# Side-chain replacements in a minibinder against a Frankia 2'-5' RNA ligase

The binder covers a surface of the Frankia 2'-5' RNA ligase made largely of loops, bordered by strands and a helix with acidic side chains. It is a helical minibinder of 65 residues. All structures and outcomes described here are computed, and none comes from an experiment.

Target sequence: MKDSVRSIGVAIGIPEPFRTELRDWRRRLGDPNAALIVPHVTLLGPTEVASSELPLIEEHLAEVAAGHEAFVIHLRGSGTFRPLSPVVFVTLAMGTSCCELLEKAVRSGPLDRPTRFSYHPHVTVAHELDEAALDRAFDLLAEYRAQFEVTGFELYERGDDCAWRQLRHFPFAGGGGRTRWQDDELR

Starting binder: SDRYLELYREMMEALRNGDLDEFRRIYYRMFKYYGRSGVSRSLARMIETMTVEEVKEFIKNLRWF

Folding the sequences together gives this model.
């Protein structure tokens, strides 16, 4: 149905073992979102789109991914958007510029938005918890460290059960894309 | 009740009413207690030059899943 509305998001997934580590932290801190979404670096937050727009959006995201190369993220320590937003997160010590370029590219074309706003790449571990829980998150994650390669990003959709599930992975050029052998199998 | 969330709701109410002066007053009062990172300082600098509608849209874009 062309008019059906879907809620999507675009994000860089966190690989294992850090994915499980960060999800476990979010759960222990009491954030119920630990059960609804995996750890990630957001490129585009929850956005309502018509079902008929999805093919064009997926083409756009594939084109964006094809124009980018693999890069490394270092996660190091904690930050907070308080008081503007009740969020505690793990900060990026490396990879911020690459995330900024990627976010800008994702938010072009069919996903175009005003570009006045600063993008702050991060990995949320606590959202809308009470003051003591947010303080605890900030202190406990201050020593968190992770390093991993980013080879693409993912399109997510919010399901009827409120959980976010990956619809599609978009590999970067040369970093994690399909091989020629794999393309031959699509026939 | 949670002091942060009470002040946060008051701050967001000021923004909904288009009262940017009251929004900023509450924000900077809260910043003293909760602005524990350089990101918080960077955000404070950014909102100094924004209109009410720009602040609303910026906060919307900070909402992450």
């Amino acid at each position: 149905m062309k008019d059906s509305v879907r809620s999507i998001g675009v994000a860089i997934g966190i690989p294992e073992p850090f994915r499980t580590e960060l999800r476990d932290w979010r759960r222990r801190l009491g954030d119920p979102n630990a059960a609804l979404i995996v750890p990630h670096v957001t490129l585009l937050g929850p956005t309502e789109v018509a079902s008929s727009e999805l093919p064009l959006i997926e083409e756009h995201l594939a084109e964006v991914a094809a124009g980018h190369e693999a890069f490394v993220i270092h996660l190091r320590g904690s930050g907070t958007f308080r008081p503007l937003s009740p969020v505690v997160f793990v900060t990026l010590a490396m990879g911020t510029s690459c995330c900024e370029l990627l976010e800008k590219a994702v938010r072009s074309g069919p996903l175009d938005r005003p570009t006045r706003f600063s993008y702050h790449p991060h990995v949320t571990v606590a959202h809308e918890l009470d003051e003591a829980a947010l303080d605890r998150a900030f202190d406990l994650l201050a020593e968190y460290r992770a390093q991993f390669e980013v080879t693409g990003f993912e399109l997510y959709e919010r399901g009827d059960d409120c959980a976010w599930r990956q619809l599609r992975h978009f590999p970067f050029a040369g970093g994690g894309g399909r091989t020629r052998w794999q393309d031959d199998e699509l026939r | 009740s949670d002091r942060y969330l009470e002040l946060y709701r008051e701050m967001m109410e000021a923004l909904r009413n288009g009262d940017l002066d009251e929004f900023r007053r509450i924000y900077y009062r809260m910043f003293k207690y909760y602005g524990r990172s350089g990101v918080s300082r960077s955000l404070a600098r950014m909102i100094e030059t924004m209109t009410v509608e720009e602040v609303k849209e910026f906060i919307k874009n900070l909402r992450w899943f």

Each variant is built on the running best, initially the starting binder, and compared with it. Replacements are always in the binder.

## Y8M

Y8M may render the binder less potent than the running best. In the first helix, Y8 rests against target P86, whereas the methionine variant cannot be placed reliably on the target. A flat ring probably suits the proline better than a flexible chain does. Y8 stays.

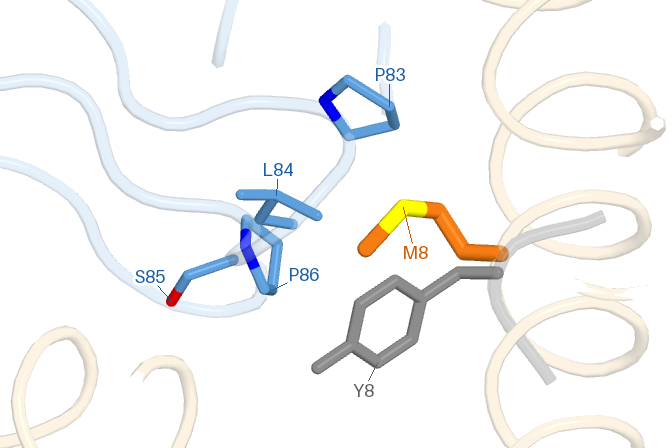
Y8M near target P83, L84, S85 and P86, with the old side chain gray, the new one orange and target residues blue. Throughout, dashed lines are the polar contacts of just the one model drawn; the description keeps to bonds found in a majority of the models.

## S37L/F65Y

Bearing S37L/F65Y, the binder is predicted to bind with roughly unchanged strength. Loop residue S37 hydrogen-bonds to the backbone of target T80, while leucine finds no lasting partner. At the C-terminus, tyrosine retains phenylalanine's contacts with target I37 and W164, loses H40, and bonds through its backbone to T124. Gains and losses may cancel, and neither replacement is kept.

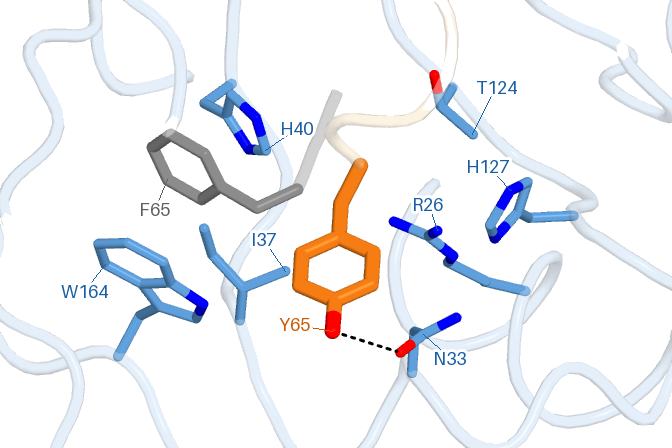
F65Y near target I37, H40, T124 and W164.

## T49V

Carrying T49V, the binder is essentially unchanged in predicted binding. The backbone of loop residue T49 hydrogen-bonds to target R116, and valine has no persistent contact. That bond appears to contribute little. The running best stands.

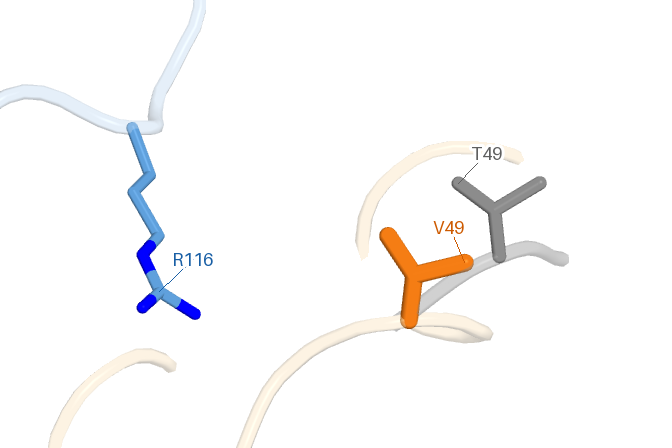
T49V near target R116.

## F23Y/L43K

The F23Y/L43K variant is predicted to engage the target less strongly than the running best. F23, in the second helix, grazes target L84, and L43, in the third, lies against F81 and L84. The variant has no dependable binding mode. Placing a charge in this nonpolar patch is a plausible cause, although the added hydroxyl may also matter. Both replacements are dropped.

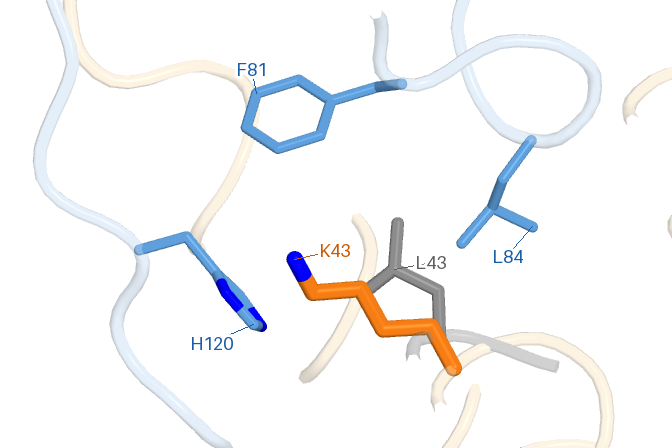
L43K, overlaid on the earlier design's pose, near target F81, L84 and H120.

## R3E/E57K

R3E/E57K may leave the binder about as potent as the running best. R3, in the first helix, only brushes target E131, and glutamate makes no sustained contact. In the fourth helix, residue 57 touches target F117 with either charge, presumably through its aliphatic stem. Neither reversal is adopted.

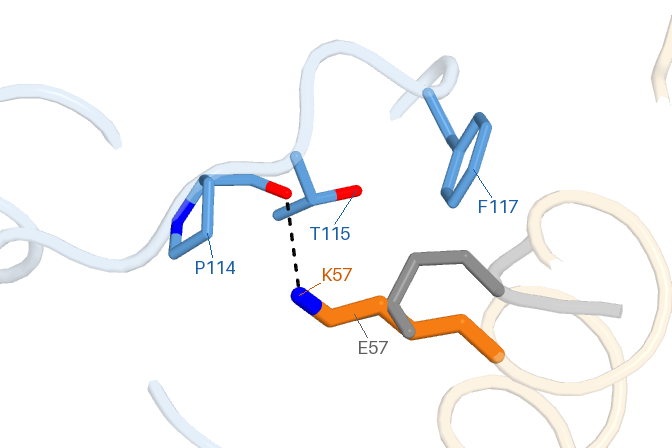
E57K near target P114, T115 and F117.

## L5W

Bearing L5W, the binder is predicted to bind more strongly. L5, in the first helix, has no stable partner, but tryptophan reaches target P86 and E128 and hydrogen-bonds to the backbone of L129. The indole offers both a broad face and an NH donor, which likely explains the gain. Binder Y4 and Y8 also gain hydrogen bonds, to target E131 and the L84 backbone, respectively. L5W enters the running best.

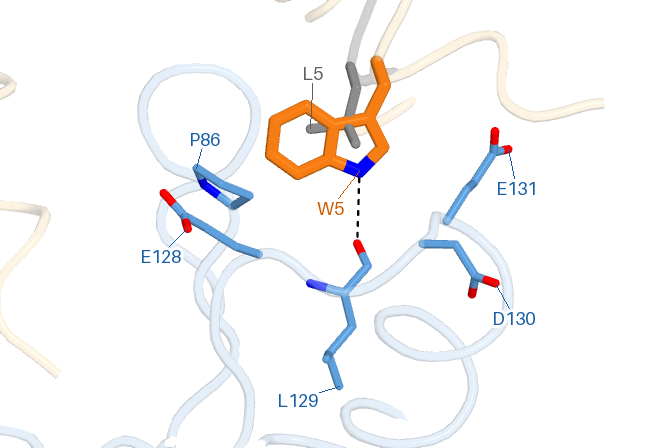
L5W near target P86, E128 and L129.

## F65Q

Carrying F65Q, the binder is impaired in predicted binding. The terminal phenylalanine here contacts target N33, I37, H127 and W164, with a backbone hydrogen bond to H40. Glutamine instead touches T124 and bonds through its backbone to R26 and T124. Binder Y4 and Y34 also lose hydrogen bonds to target E131. In this background, the new bonds apparently fail to offset the losses, so F65 remains.

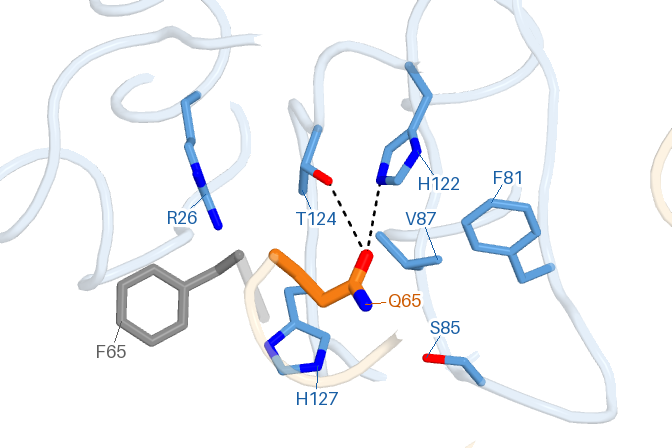
F65Q near target R26, T124 and H127.

## N61Y

The N61Y variant is predicted to engage the target more strongly than the running best. Both side chains contact target F117 from the fourth helix, and binder W64 and F65 lose some contacts. The list of partners therefore does not explain the gain, though a ring may cover F117 better than a small amide. N61Y is carried forward.

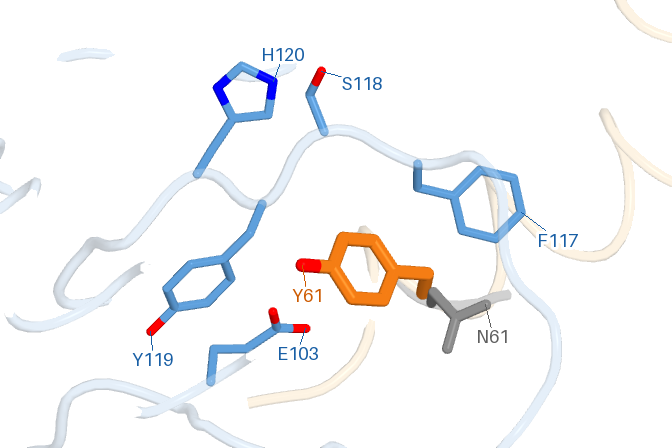
N61Y near target F117, S118, Y119 and H120.

## D2N/Y27F

D2N/Y27F may make the binder less potent than the running best. Near the N-terminus, asparagine removes a like-charge pairing with target D130 and E131 but loses aspartate's hydrogen bond to the E131 backbone. In the second helix, phenylalanine retains tyrosine's contacts with target P83 and L84. Either the lost bond or the missing hydroxyl could be responsible, and both replacements are discarded.

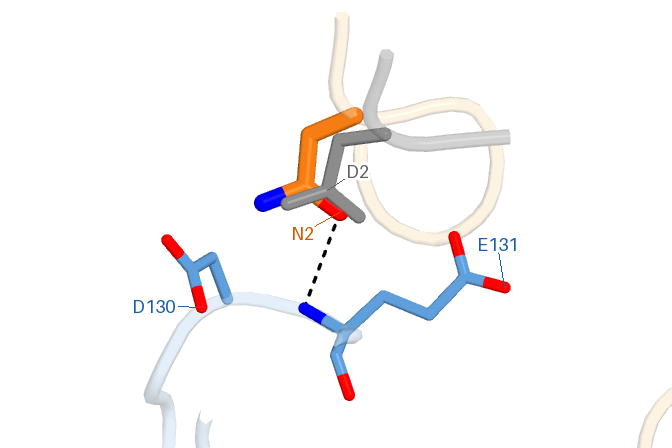
D2N near target D130 and E131.

## S1Q/G35I/V39Q

Bearing S1Q/G35I/V39Q, the binder is expected to bind less strongly. Residue 1 remains marginal at target E131, and isoleucine loses loop residue G35's faint contact with target R82 and P83. In the third helix, V39 meets target F81, F89 and H120, while glutamine retains only F89. A long polar chain may fit this aromatic site poorly, but the three effects cannot be separated. None is kept.

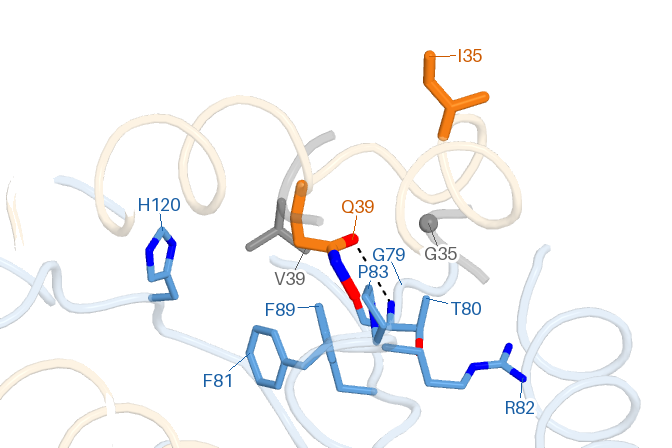
V39Q and G35I near target F81, R82, P83, F89 and H120.

## S40A

Carrying S40A, the binder is weakened in predicted binding. From the third helix, S40 hydrogen-bonds to the backbone of target T80 and R82, which alanine merely skims. Because only the hydroxyl is removed, these bonds probably account for the difference. S40 stays.

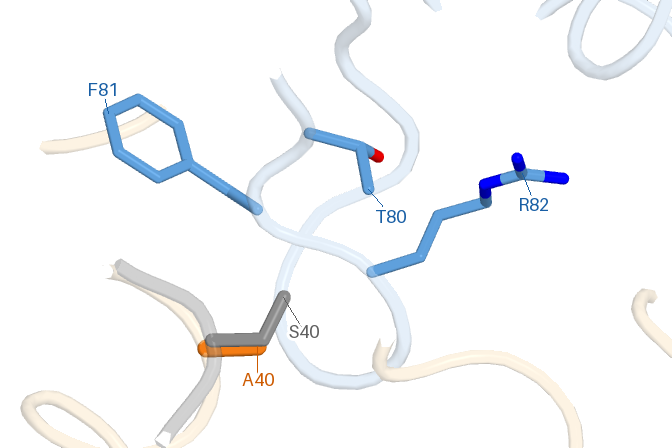
S40A near target T80, F81 and R82.

## F31Y/S40V/R63L

The F31Y/S40V/R63L variant is predicted to engage the target far less strongly than the running best. In the second helix, tyrosine loosens F31's contact with target P83. Valine, like alanine, forfeits the hydrogen bonds of S40. In the fourth helix, leucine trades R63's salt bridge with target E128 for contact with P86 and a backbone bond to H127. Losing S40 likely contributes, though its share is unknown. All three are rejected.

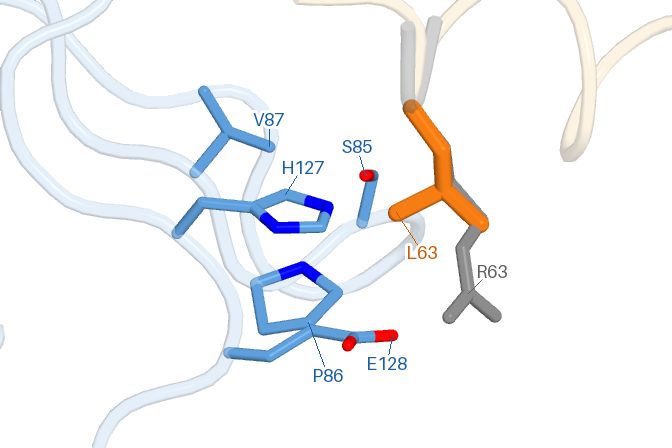
R63L near target P86, H127 and E128.

## E57W

E57W may render the binder less potent than the running best. Glutamate and tryptophan both touch target F117, so the contacts leave the decline unexplained. An aromatic neighbor alone seems insufficient reason to add a large ring. E57 is retained.

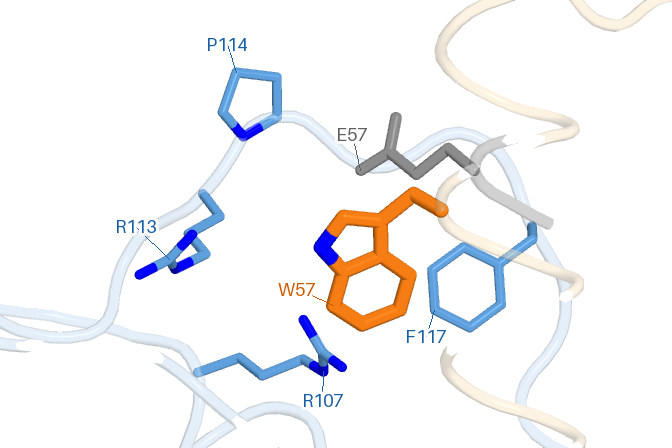
E57W near target R107, R113, P114 and F117.

## M46E

Bearing M46E, the binder is predicted to bind more strongly. M46, in the third helix, leans on target F117. Glutamate instead hydrogen-bonds to both the side chain and backbone of target S118, and binder L43 gains contact with target H120. A carboxylate appears better matched to this polar loop edge than methionine. M46E joins the running best.

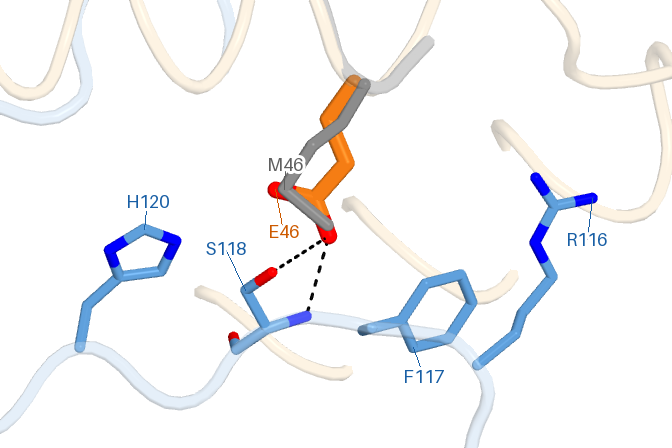
M46E near target F117, S118 and H120.

## V39A/R63N

Carrying V39A/R63N, the binder is improved in predicted binding. Alanine keeps contact with target F81 but gives up F89 and H120. Asparagine exchanges the salt bridge to target E128 for a hydrogen bond to S85. Meanwhile, binder S40 gains a backbone-to-backbone bond with target T80, and binder Y8 and L43 gain interactions with target L84. The smaller side chains may let the binder settle closer, although neither is tested alone. Both are carried forward.

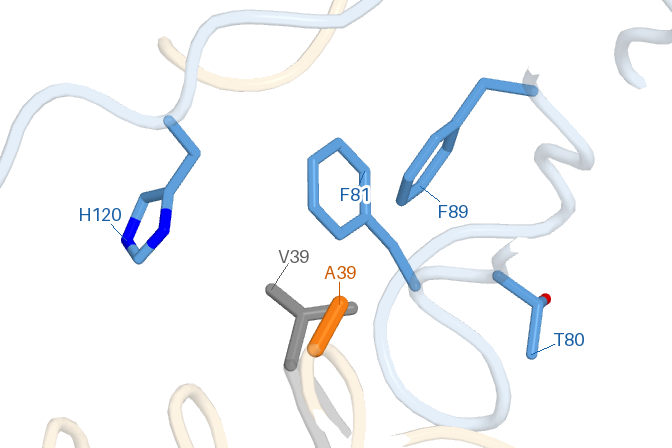
V39A near target T80, F81, F89 and H120.

## Y34K

The Y34K variant is predicted to engage the target much less strongly than the running best. Y34, in the second helix, lies against target E131 and hydrogen-bonds to it. Lysine forms salt bridges with target E131 and D135 but approaches the like-charged R82. Binder R36 loses its own bridge to D135, and binder Y4 its bond to E131. The new charge seems to disrupt an existing network, so Y34 stays.

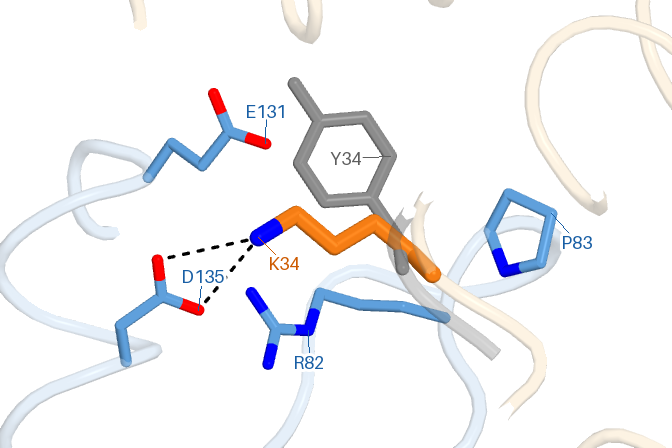
Y34K near target R82, E131 and D135.

## R36K/W64S/F65Q

R36K/W64S/F65Q may render the binder more potent than the running best. At loop position 36, lysine preserves contact with target F138 and the salt bridge to D135, but not the one to D139. W64, ending the fourth helix, touches a wide area including target H40, T42 and W164, whereas serine meets only P46. F65 by now contacts only target N33, while glutamine touches H122 and bonds through its backbone to T42.

F65Q alone is unfavorable in the earlier background, so its effect may depend on context, perhaps on the room left by W64S. No single replacement can be credited, and all three are kept.

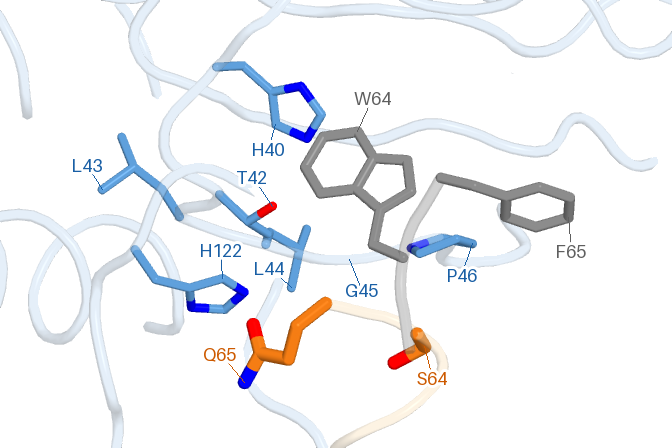
W64S and F65Q near target H40, T42, P46 and H122.

## The resulting design

The best design overall carries L5W/R36K/V39A/M46E/N61Y/R63N/W64S/F65Q. Its predicted binding is far better than that of the starting binder, and its interface is modelled with confidence.

Final sequence: SDRYWELYREMMEALRNGDLDEFRRIYYRMFKYYGKSGASRSLAREIETMTVEEVKEFIKYLNSQ

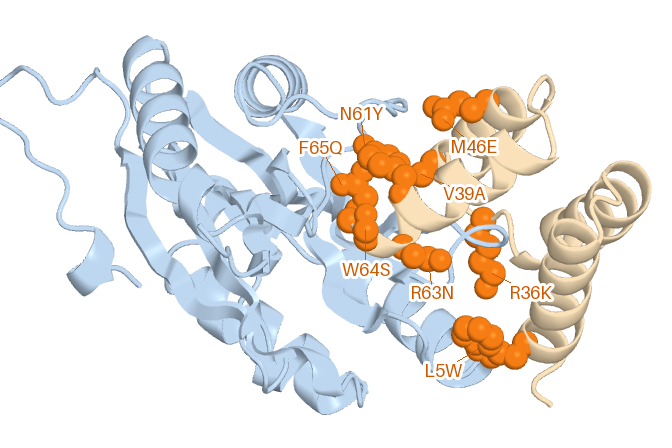
The final complex, with the target pale blue, the binder pale orange and side chains that differ from the start as orange spheres.

## What the predictions favor against this target

The predictions favor nonpolar and aromatic cover over the target loop from F81 to P86. Binder Y4, W5 and Y8 surround target P86, binder Y27, M30 and F31 meet P83, and binder L43 and L62 lie against F81 and L84. Tyrosine at binder position 61 suits target F117.

Polar groups do best where they have defined partners: serine at binder position 40 for the target T80 and R82 backbone, tyrosine at 34 for target E131, and glutamate at 46 for target S118 and H120. Alanine at 39 with asparagine at 63 is favored as a pair, and lysine at 36, serine at 64 and glutamine at 65 as a set.

The predictions disfavor lysine at 34, loss of the hydroxyl at 40, methionine at 8, tryptophan at 57 and, in the background tested, glutamine alone at 65. Lysine at 43 and glutamine at 39 are also suspect, though each is seen only in combination. Extra bulk or salt bridges do not by themselves ensure stronger predicted binding.